# Mutations in a minibinder against a Companilactobacillus colicin D immunity protein domain

The target was a colicin D immunity protein domain-containing protein from Companilactobacillus, with the sequence: MGAINNKYRLLETNVLLDRFLTYREVFSEHFKTMKVIERGEALRYETYSRLADNYISNVHRFIKLCEDYIEKYHLENSQLTDKLNDYLMEVIDAISCLDTDHNVIDHSKLEKSKQKIHQKELEFMNAIGLLAN

The starting design was a 71-residue minibinder: MSKYAKQVKELMRRIIEKIEELIEEGELSRGSLKHHAAVAESAFSVWYDKYPDDEEIAELYRKIKEIKESL

Co-folded model of the target and the binder:
Amino acid sequence: MGAINNKYRLLETNVLLDRFLTYREVFSEHFKTMKVIERGEALRYETYSRLADNYISNVHRFIKLCEDYIEKYHLENSQLTDKLNDYLMEVIDAISCLDTDHNVIDHSKLEKSKQKIHQKELEFMNAIGLLAN
Amino acid sequence: MSKYAKQVKELMRRIIEKIEELIEEGELSRGSLKHHAAVAESAFSVWYDKYPDDEEIAELYRKIKEIKESL
């Protein structure tokens, strides 16, 4: 069977998991920053624009890193990539909670996005666990 | 073409459909929609760079850029 392949996939998927958890913290900090801005503790419109730019950059870097790992470790046909793509959909969608025209955060959308992202995080981490087998 | 390239195209189509739906609903501000399109465009650039000869990926990348410019 593929016991040797499973061993290598476990090591490789652990690296991807580490990168995923790092970016999970990055995105979590963006959402916390949004709440700080809302409380009136920081300047409004220019801060939202910079937050959006940083979010865009971090999503780009995360996707690039994931693509490099998928190619390097030949994960193209794994269940992992389906769950990663579902996660990316929600992460990309979440930035819509920033309303720069009115300098506000759509709280209902932010909380719904956080819930959807969390659900997809759990599904992705479960998929990594299945590859270990 | 790999199975993953097919999955990427499906994701790209879903993202465009979502943004178009949000534009049609008219409840989000233009600024919010512009950020959504900008993140999507940035993401699509990664996939376009990886699959530069895939005609559908190139079309989807062109489409998101048009959407972003319209906002």

The site comprised two target helices and their adjoining loops. Its hydrophobic centre, including Ile56, Val59, Ile63, Ile92 and Ile95, lay between Glu67 at one end and an acidic loop carrying Asp99 and Asp101 at the other. Helix 2 of the binder covered this centre, while helix 1 ran past target Thr81, Asn85 and Met89.

All structures and binding changes were computed predictions, not laboratory measurements. Each variant was made from and compared with the current lead, initially the starting design. Mutated positions always belong to the binder.

## 1. Position 7

The variant with tyrosine in place of Gln7, in helix 1, lost predicted affinity. Glutamine had hydrogen-bonded to target Thr81 and Asp82, whereas tyrosine only grazed these residues and their neighbours. The bulky ring may have fitted this polar patch poorly.

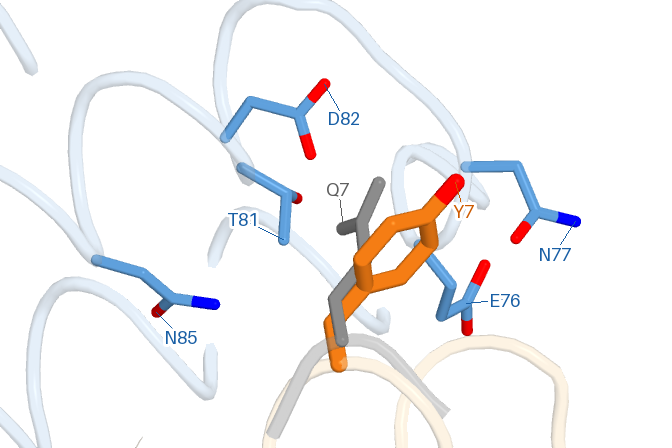
Tyrosine (orange) in place of Gln7 (gray), with target Thr81, Asp82 and Asn85 (blue). Dashes in these pictures mark polar contacts in a single prediction; the text follows the consensus of the predictions, so the two can differ.

## 2. Positions 14, 40 and 46

Glycine in place of both Arg14 and Ala40 was examined with leucine in place of Val46, and the prediction was much weaker binding. Arg14 had formed a salt bridge with target Asp86, and Val46 had rested against target His60, Ile63 and Lys64. The variant could not be placed reliably. Glycine may have destabilized both helices, but no mutation was isolated.

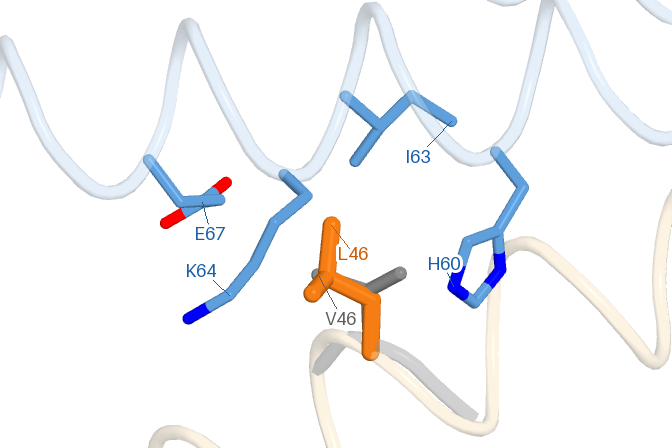
Leucine in place of Val46, overlaid on the earlier pose beside target His60, Ile63 and Lys64.

## 3. Position 42

Here alanine in place of Ser42, in helix 2, raised predicted binding greatly. Serine's hydrogen bonds to target His60 gave way to simple packing against that residue. Alanine favors helices and is easier to bury than serine, which may explain the gain. Although the binder also lost the Arg14 salt bridge and the contact of Ile15 with target Met89, this variant became the current lead.

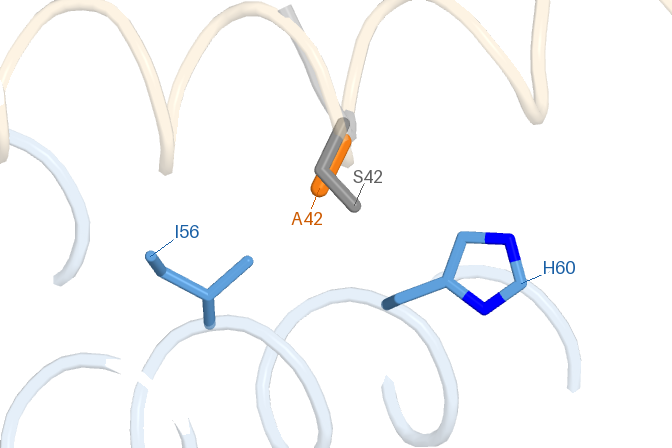
Alanine in place of Ser42, with target Ile56 and His60.

## 4. Position 47

Phenylalanine in place of Trp47, in helix 2, probably impaired binding, as modelled. The smaller ring still met target Ile63 and Glu67, but no longer reached target Leu88 or hydrogen-bonded to Glu67. New salt bridges from binder Arg14 and Lys50 apparently did not compensate.

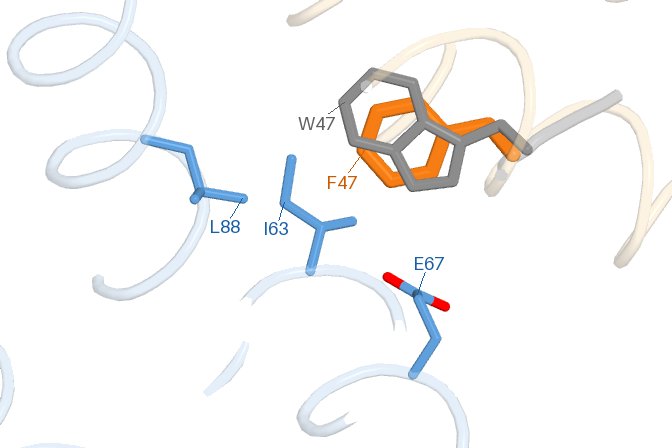
Phenylalanine in place of Trp47, with target Ile63, Glu67 and Leu88.

## 5. Positions 29, 43 and 46

The variant with histidine in place of Ser29, valine in place of Ala43 and aspartate in place of Val46 showed a large loss of predicted affinity. No dependable pose emerged. The loop residue Ser29 had hydrogen-bonded to target Asp99, while the other two lay by target Ile63. Charge or crowding at that hydrophobic surface was a plausible cause.

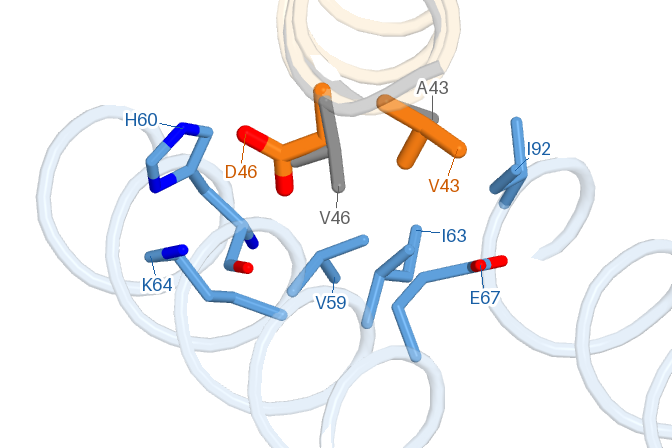
Aspartate in place of Val46 and valine in place of Ala43, overlaid on the earlier pose near target His60, Ile63 and Ile92.

## 6. Positions 3, 18 and 35

Tyrosine in place of both Lys3 and His35 was tested with glycine in place of Lys18, and predicted binding fell sharply. His35 had hydrogen-bonded to target Thr100, and the lysines had touched target Asn77 and Met89. The binder relocated, setting Tyr35 against target Asp18 and Tyr3 against target Leu130. The individual effects could not be separated.

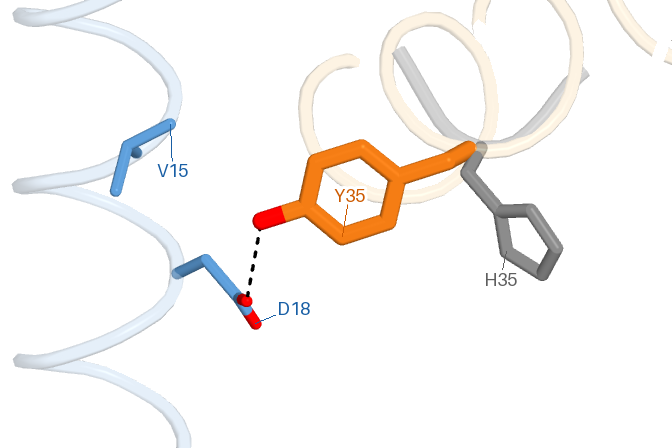
Tyrosine in place of His35 near target Val15 and Asp18, with the old binder overlaid on the new pose.

## 7. Positions 7, 39 and 42

Here valine in place of Gln7, tryptophan in place of Val39 and serine in place of Ala42 greatly lowered predicted binding. The pose became uncertain. Val39 had nestled among target Ile56, Val59, Ile92 and Ile95, where tryptophan was probably too large, and serine reversed the earlier favorable mutation.

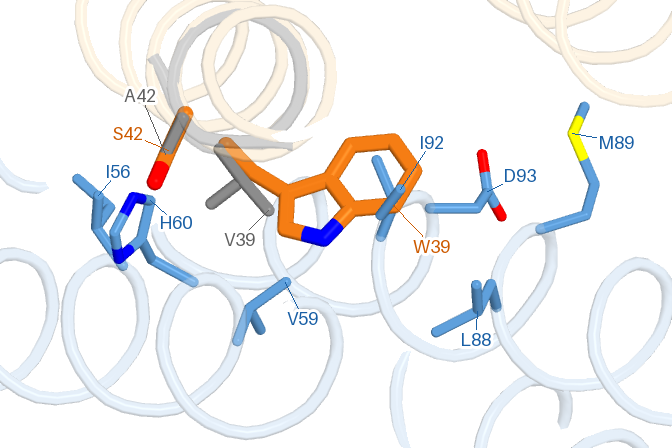
Tryptophan in place of Val39 and serine in place of Ala42, overlaid on the earlier pose near target Ile56, His60 and Ile92.

## 8. Position 39

Arginine in place of Val39 was predicted to impair binding severely. No reliable complex was obtained. Valine had occupied the target's hydrophobic centre, which presumably could not accommodate a long, charged side chain.

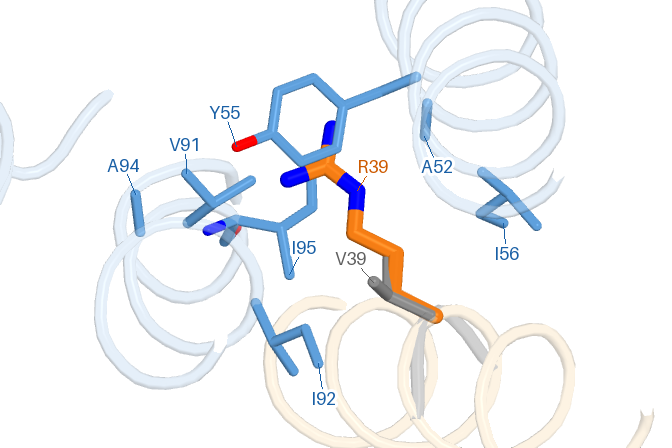
Arginine in place of Val39, overlaid on the earlier pose among target Ile56, Ile92 and Ile95.

## 9. Position 50

The variant with isoleucine in place of Lys50, late in helix 2, lost much predicted affinity. Lysine had formed a salt bridge with target Glu67, whereas isoleucine met target Leu122 in a different pose. The charge pair may have helped hold the helix at the original site.

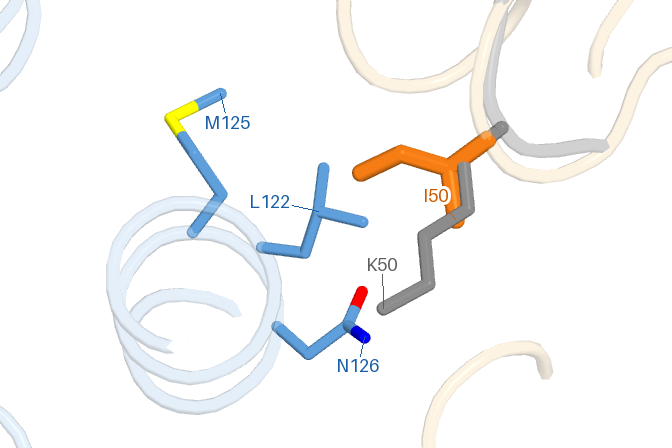
Isoleucine in place of Lys50 near target Leu122 and Met125, with the old binder overlaid on the new pose.

## 10. Positions 4, 36 and 50

Lysine in place of both Tyr4 and His36 was examined with tyrosine in place of Lys50, and the prediction was much weaker binding. The new lysines paired with target Glu67 and Asp93, and Tyr50 hydrogen-bonded to target Asp68. However, the Lys50 salt bridge disappeared, as did hydrogen bonds from His36 to target Ser96 and from Gln7 to target Thr81. These exchanges did not clearly explain so large a loss.

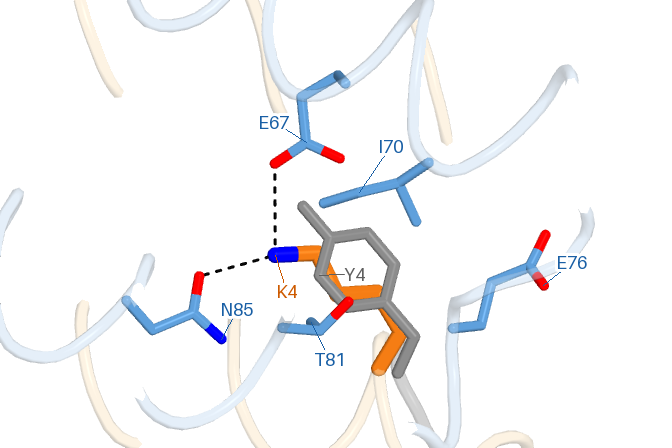
Lysine in place of Tyr4, with target Glu67, Ile70 and Glu76.

## 11. Position 32

Here aspartate in place of Ser32, early in helix 2, lowered predicted binding steeply. Serine had touched target Ser96 and hydrogen-bonded to the backbone of target Leu98. The variant had no trustworthy pose, perhaps because the target's acidic loop repelled the added carboxylate.

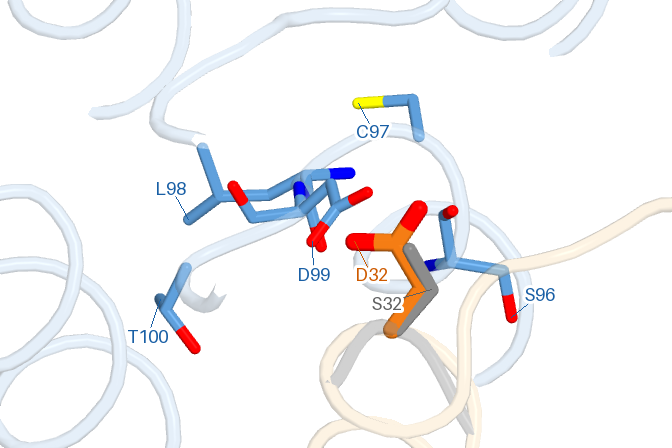
Aspartate in place of Ser32, overlaid on the earlier pose beside target Ser96, Leu98 and Asp99.

## 12. Position 4

Methionine in place of Tyr4, early in helix 1, probably weakened binding, according to the prediction. Methionine kept contact with target Ile70 and Glu76 but lacked tyrosine's hydrogen bond to target Glu67, and binder Gln7 lost its bond to target Thr81. Nonpolar packing alone seemed insufficient here.

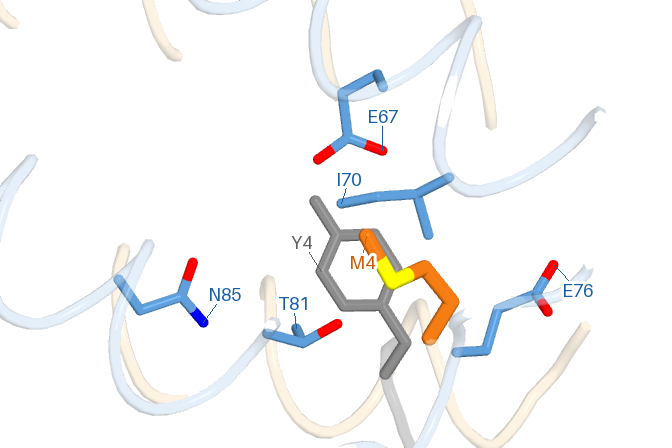
Methionine in place of Tyr4, with target Glu67, Ile70 and Glu76.

## 13. Positions 3, 39 and 46

The variant with glutamate in place of Lys3, phenylalanine in place of Val39 and aspartate in place of Val46 showed a large drop in predicted affinity. Its placement was unresolved. Both valines had covered hydrophobic target residues, so added bulk at one and charge at the other could each have contributed.

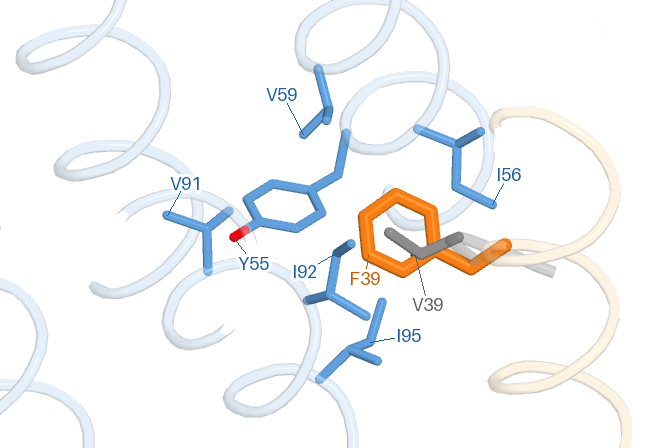
Phenylalanine in place of Val39, with target Ile56, Val59, Ile92 and Ile95.

## 14. Position 46

Tryptophan in place of Val46 was tested, and predicted binding was greatly reduced. Valine had fitted against target His60, Ile63, Lys64 and Glu67. Tryptophan instead lay on another surface, around target Leu21 and Leu122, suggesting that the original site lacked room for it.

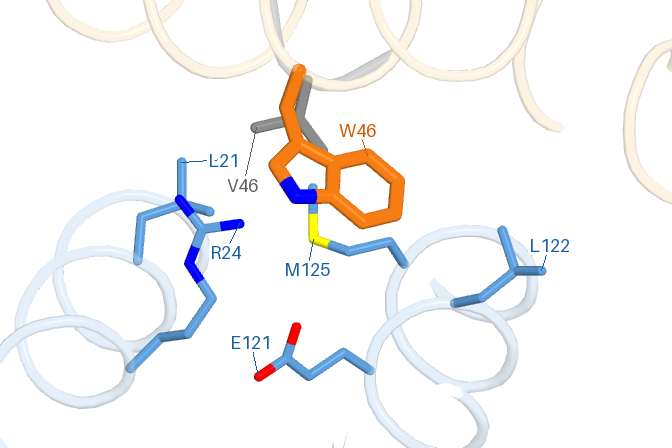
Tryptophan in place of Val46 near target Leu21, Leu122 and Met125, with the old binder overlaid on the new pose.

## 15. Position 47

Here leucine in place of Trp47 lowered predicted binding. The pose changed, and leucine touched target Leu21 instead of Ile63, Glu67 and Leu88. As with phenylalanine, the loss of tryptophan's broad ring and hydrogen-bond donor was a likely cause.

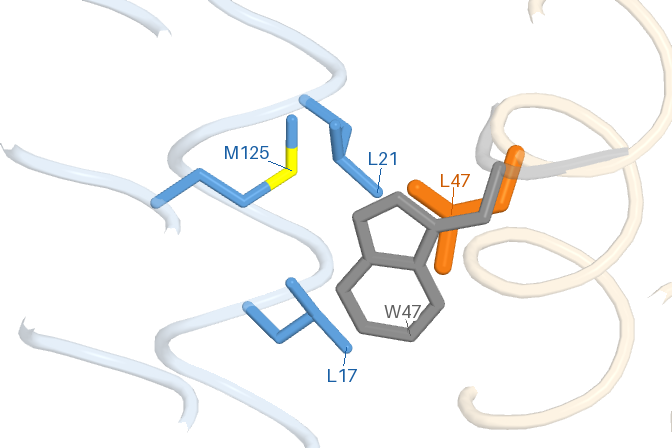
Leucine in place of Trp47 near target Leu17 and Leu21, with the old binder overlaid on the new pose.

## 16. Positions 4, 14 and 31

Arginine in place of Tyr4, asparagine in place of Arg14 and serine in place of Gly31 probably improved binding, as modelled. Arg4 retained packing against target Ile70 and Glu76, formed a salt bridge with target Glu67 and hydrogen-bonded to target Asn85. Asn14 touched target Met89, as arginine had.

Early in helix 2, Ser31 kept glycine's backbone hydrogen bond to target Asp101 and added bonds to target Asp99 and the backbone of Thr100 and Asp101. Either end of the interface could have supplied the gain. All three mutations were carried forward in the current lead.

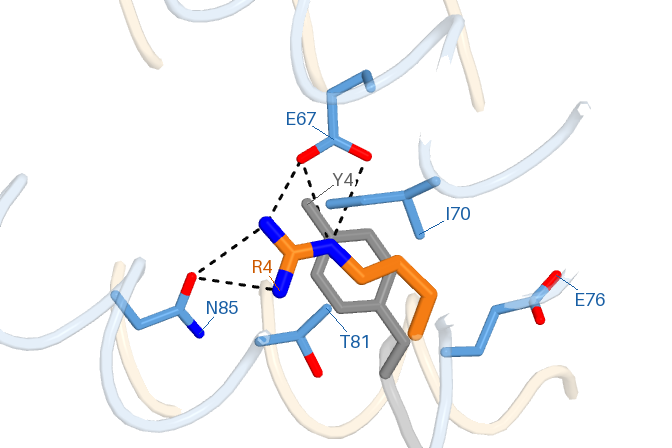
Arginine in place of Tyr4, with target Glu67, Ile70, Glu76 and Asn85.

## 17. Position 7

The variant with aspartate in place of Gln7 roughly matched the current lead in predicted affinity and was not retained. Hydrogen bonds to target Thr81 and Asp82 were lost, and the new carboxylate sat near the like charge of Asp82. The contacts did not explain this tolerance.

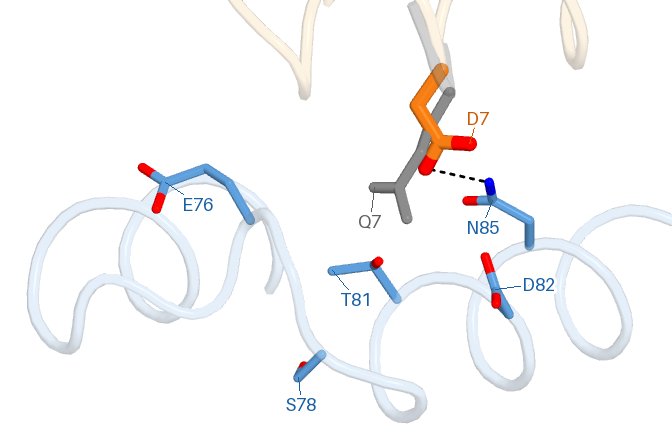
Aspartate in place of Gln7, with target Thr81 and Asp82.

## 18. Positions 18, 30 and 40

Arginine in place of Lys18, lysine in place of Arg30 and valine in place of Ala40 were examined together, and predicted binding hardly changed. Arg18 still touched target Met89 and gained a salt bridge with target Asp93, possibly offset by repulsion from target Lys109 and Lys116. The other two positions remained peripheral. The current lead was kept.

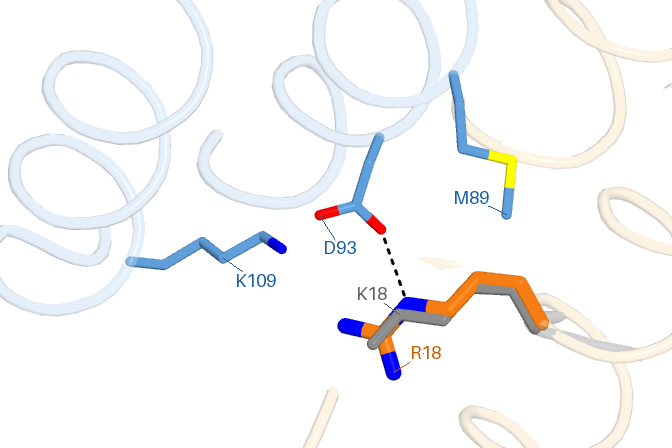
Arginine in place of Lys18, with target Met89, Asp93 and Lys109.

## 19. Position 45

Here glycine in place of Ser45, in helix 2, kept predicted binding about steady. Serine had only brushed target His60 and glycine made no consistent contact, so little seemed to depend on this side chain. The mutation was not retained.

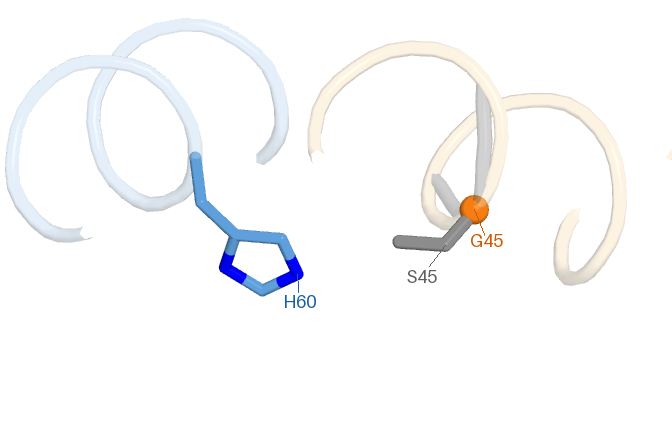
Glycine in place of Ser45, with target His60.

## Final design and target preferences

The best design was variant 16, with Arg4, Asn14, Ser31 and Ala42, and it was predicted to bind far better than the start. Its sequence was: MSKRAKQVKELMRNIIEKIEELIEEGELSRSSLKHHAAVAEAAFSVWYDKYPDDEEIAELYRKIKEIKESL

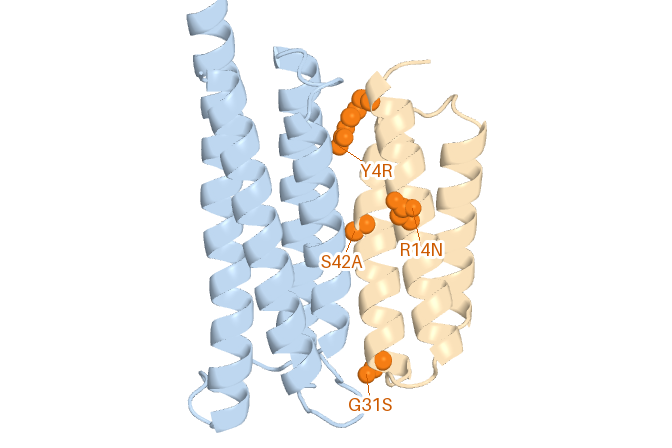
The final complex, with the target pale blue, the binder pale orange and side chains that differ from the start as orange spheres.

The predictions favored compact nonpolar side chains where binder helix 2 crossed the centre of the site: valine at 39 and 46, and alanine at 42, the only mutation shown to help on its own. Beside them, Trp47 outperformed both smaller replacements.

At the acidic ends, the predictions favored hydrogen-bond donors and well-placed positive charge. Binder Lys50 and Arg4 engaged target Glu67, while binder Ser29, Ser31, Ser32 and His35 held the loop around target Asp99. Arg4 and Ser31 were supported only as part of a combination, and binder positions 18, 30, 40 and 45 tolerated modest changes.

The changes to avoid in the binder, by these predictions, were bulk or charge at 39 and 46, an acid at 32, an aromatic ring at 7, and purely nonpolar side chains at 4 and 50.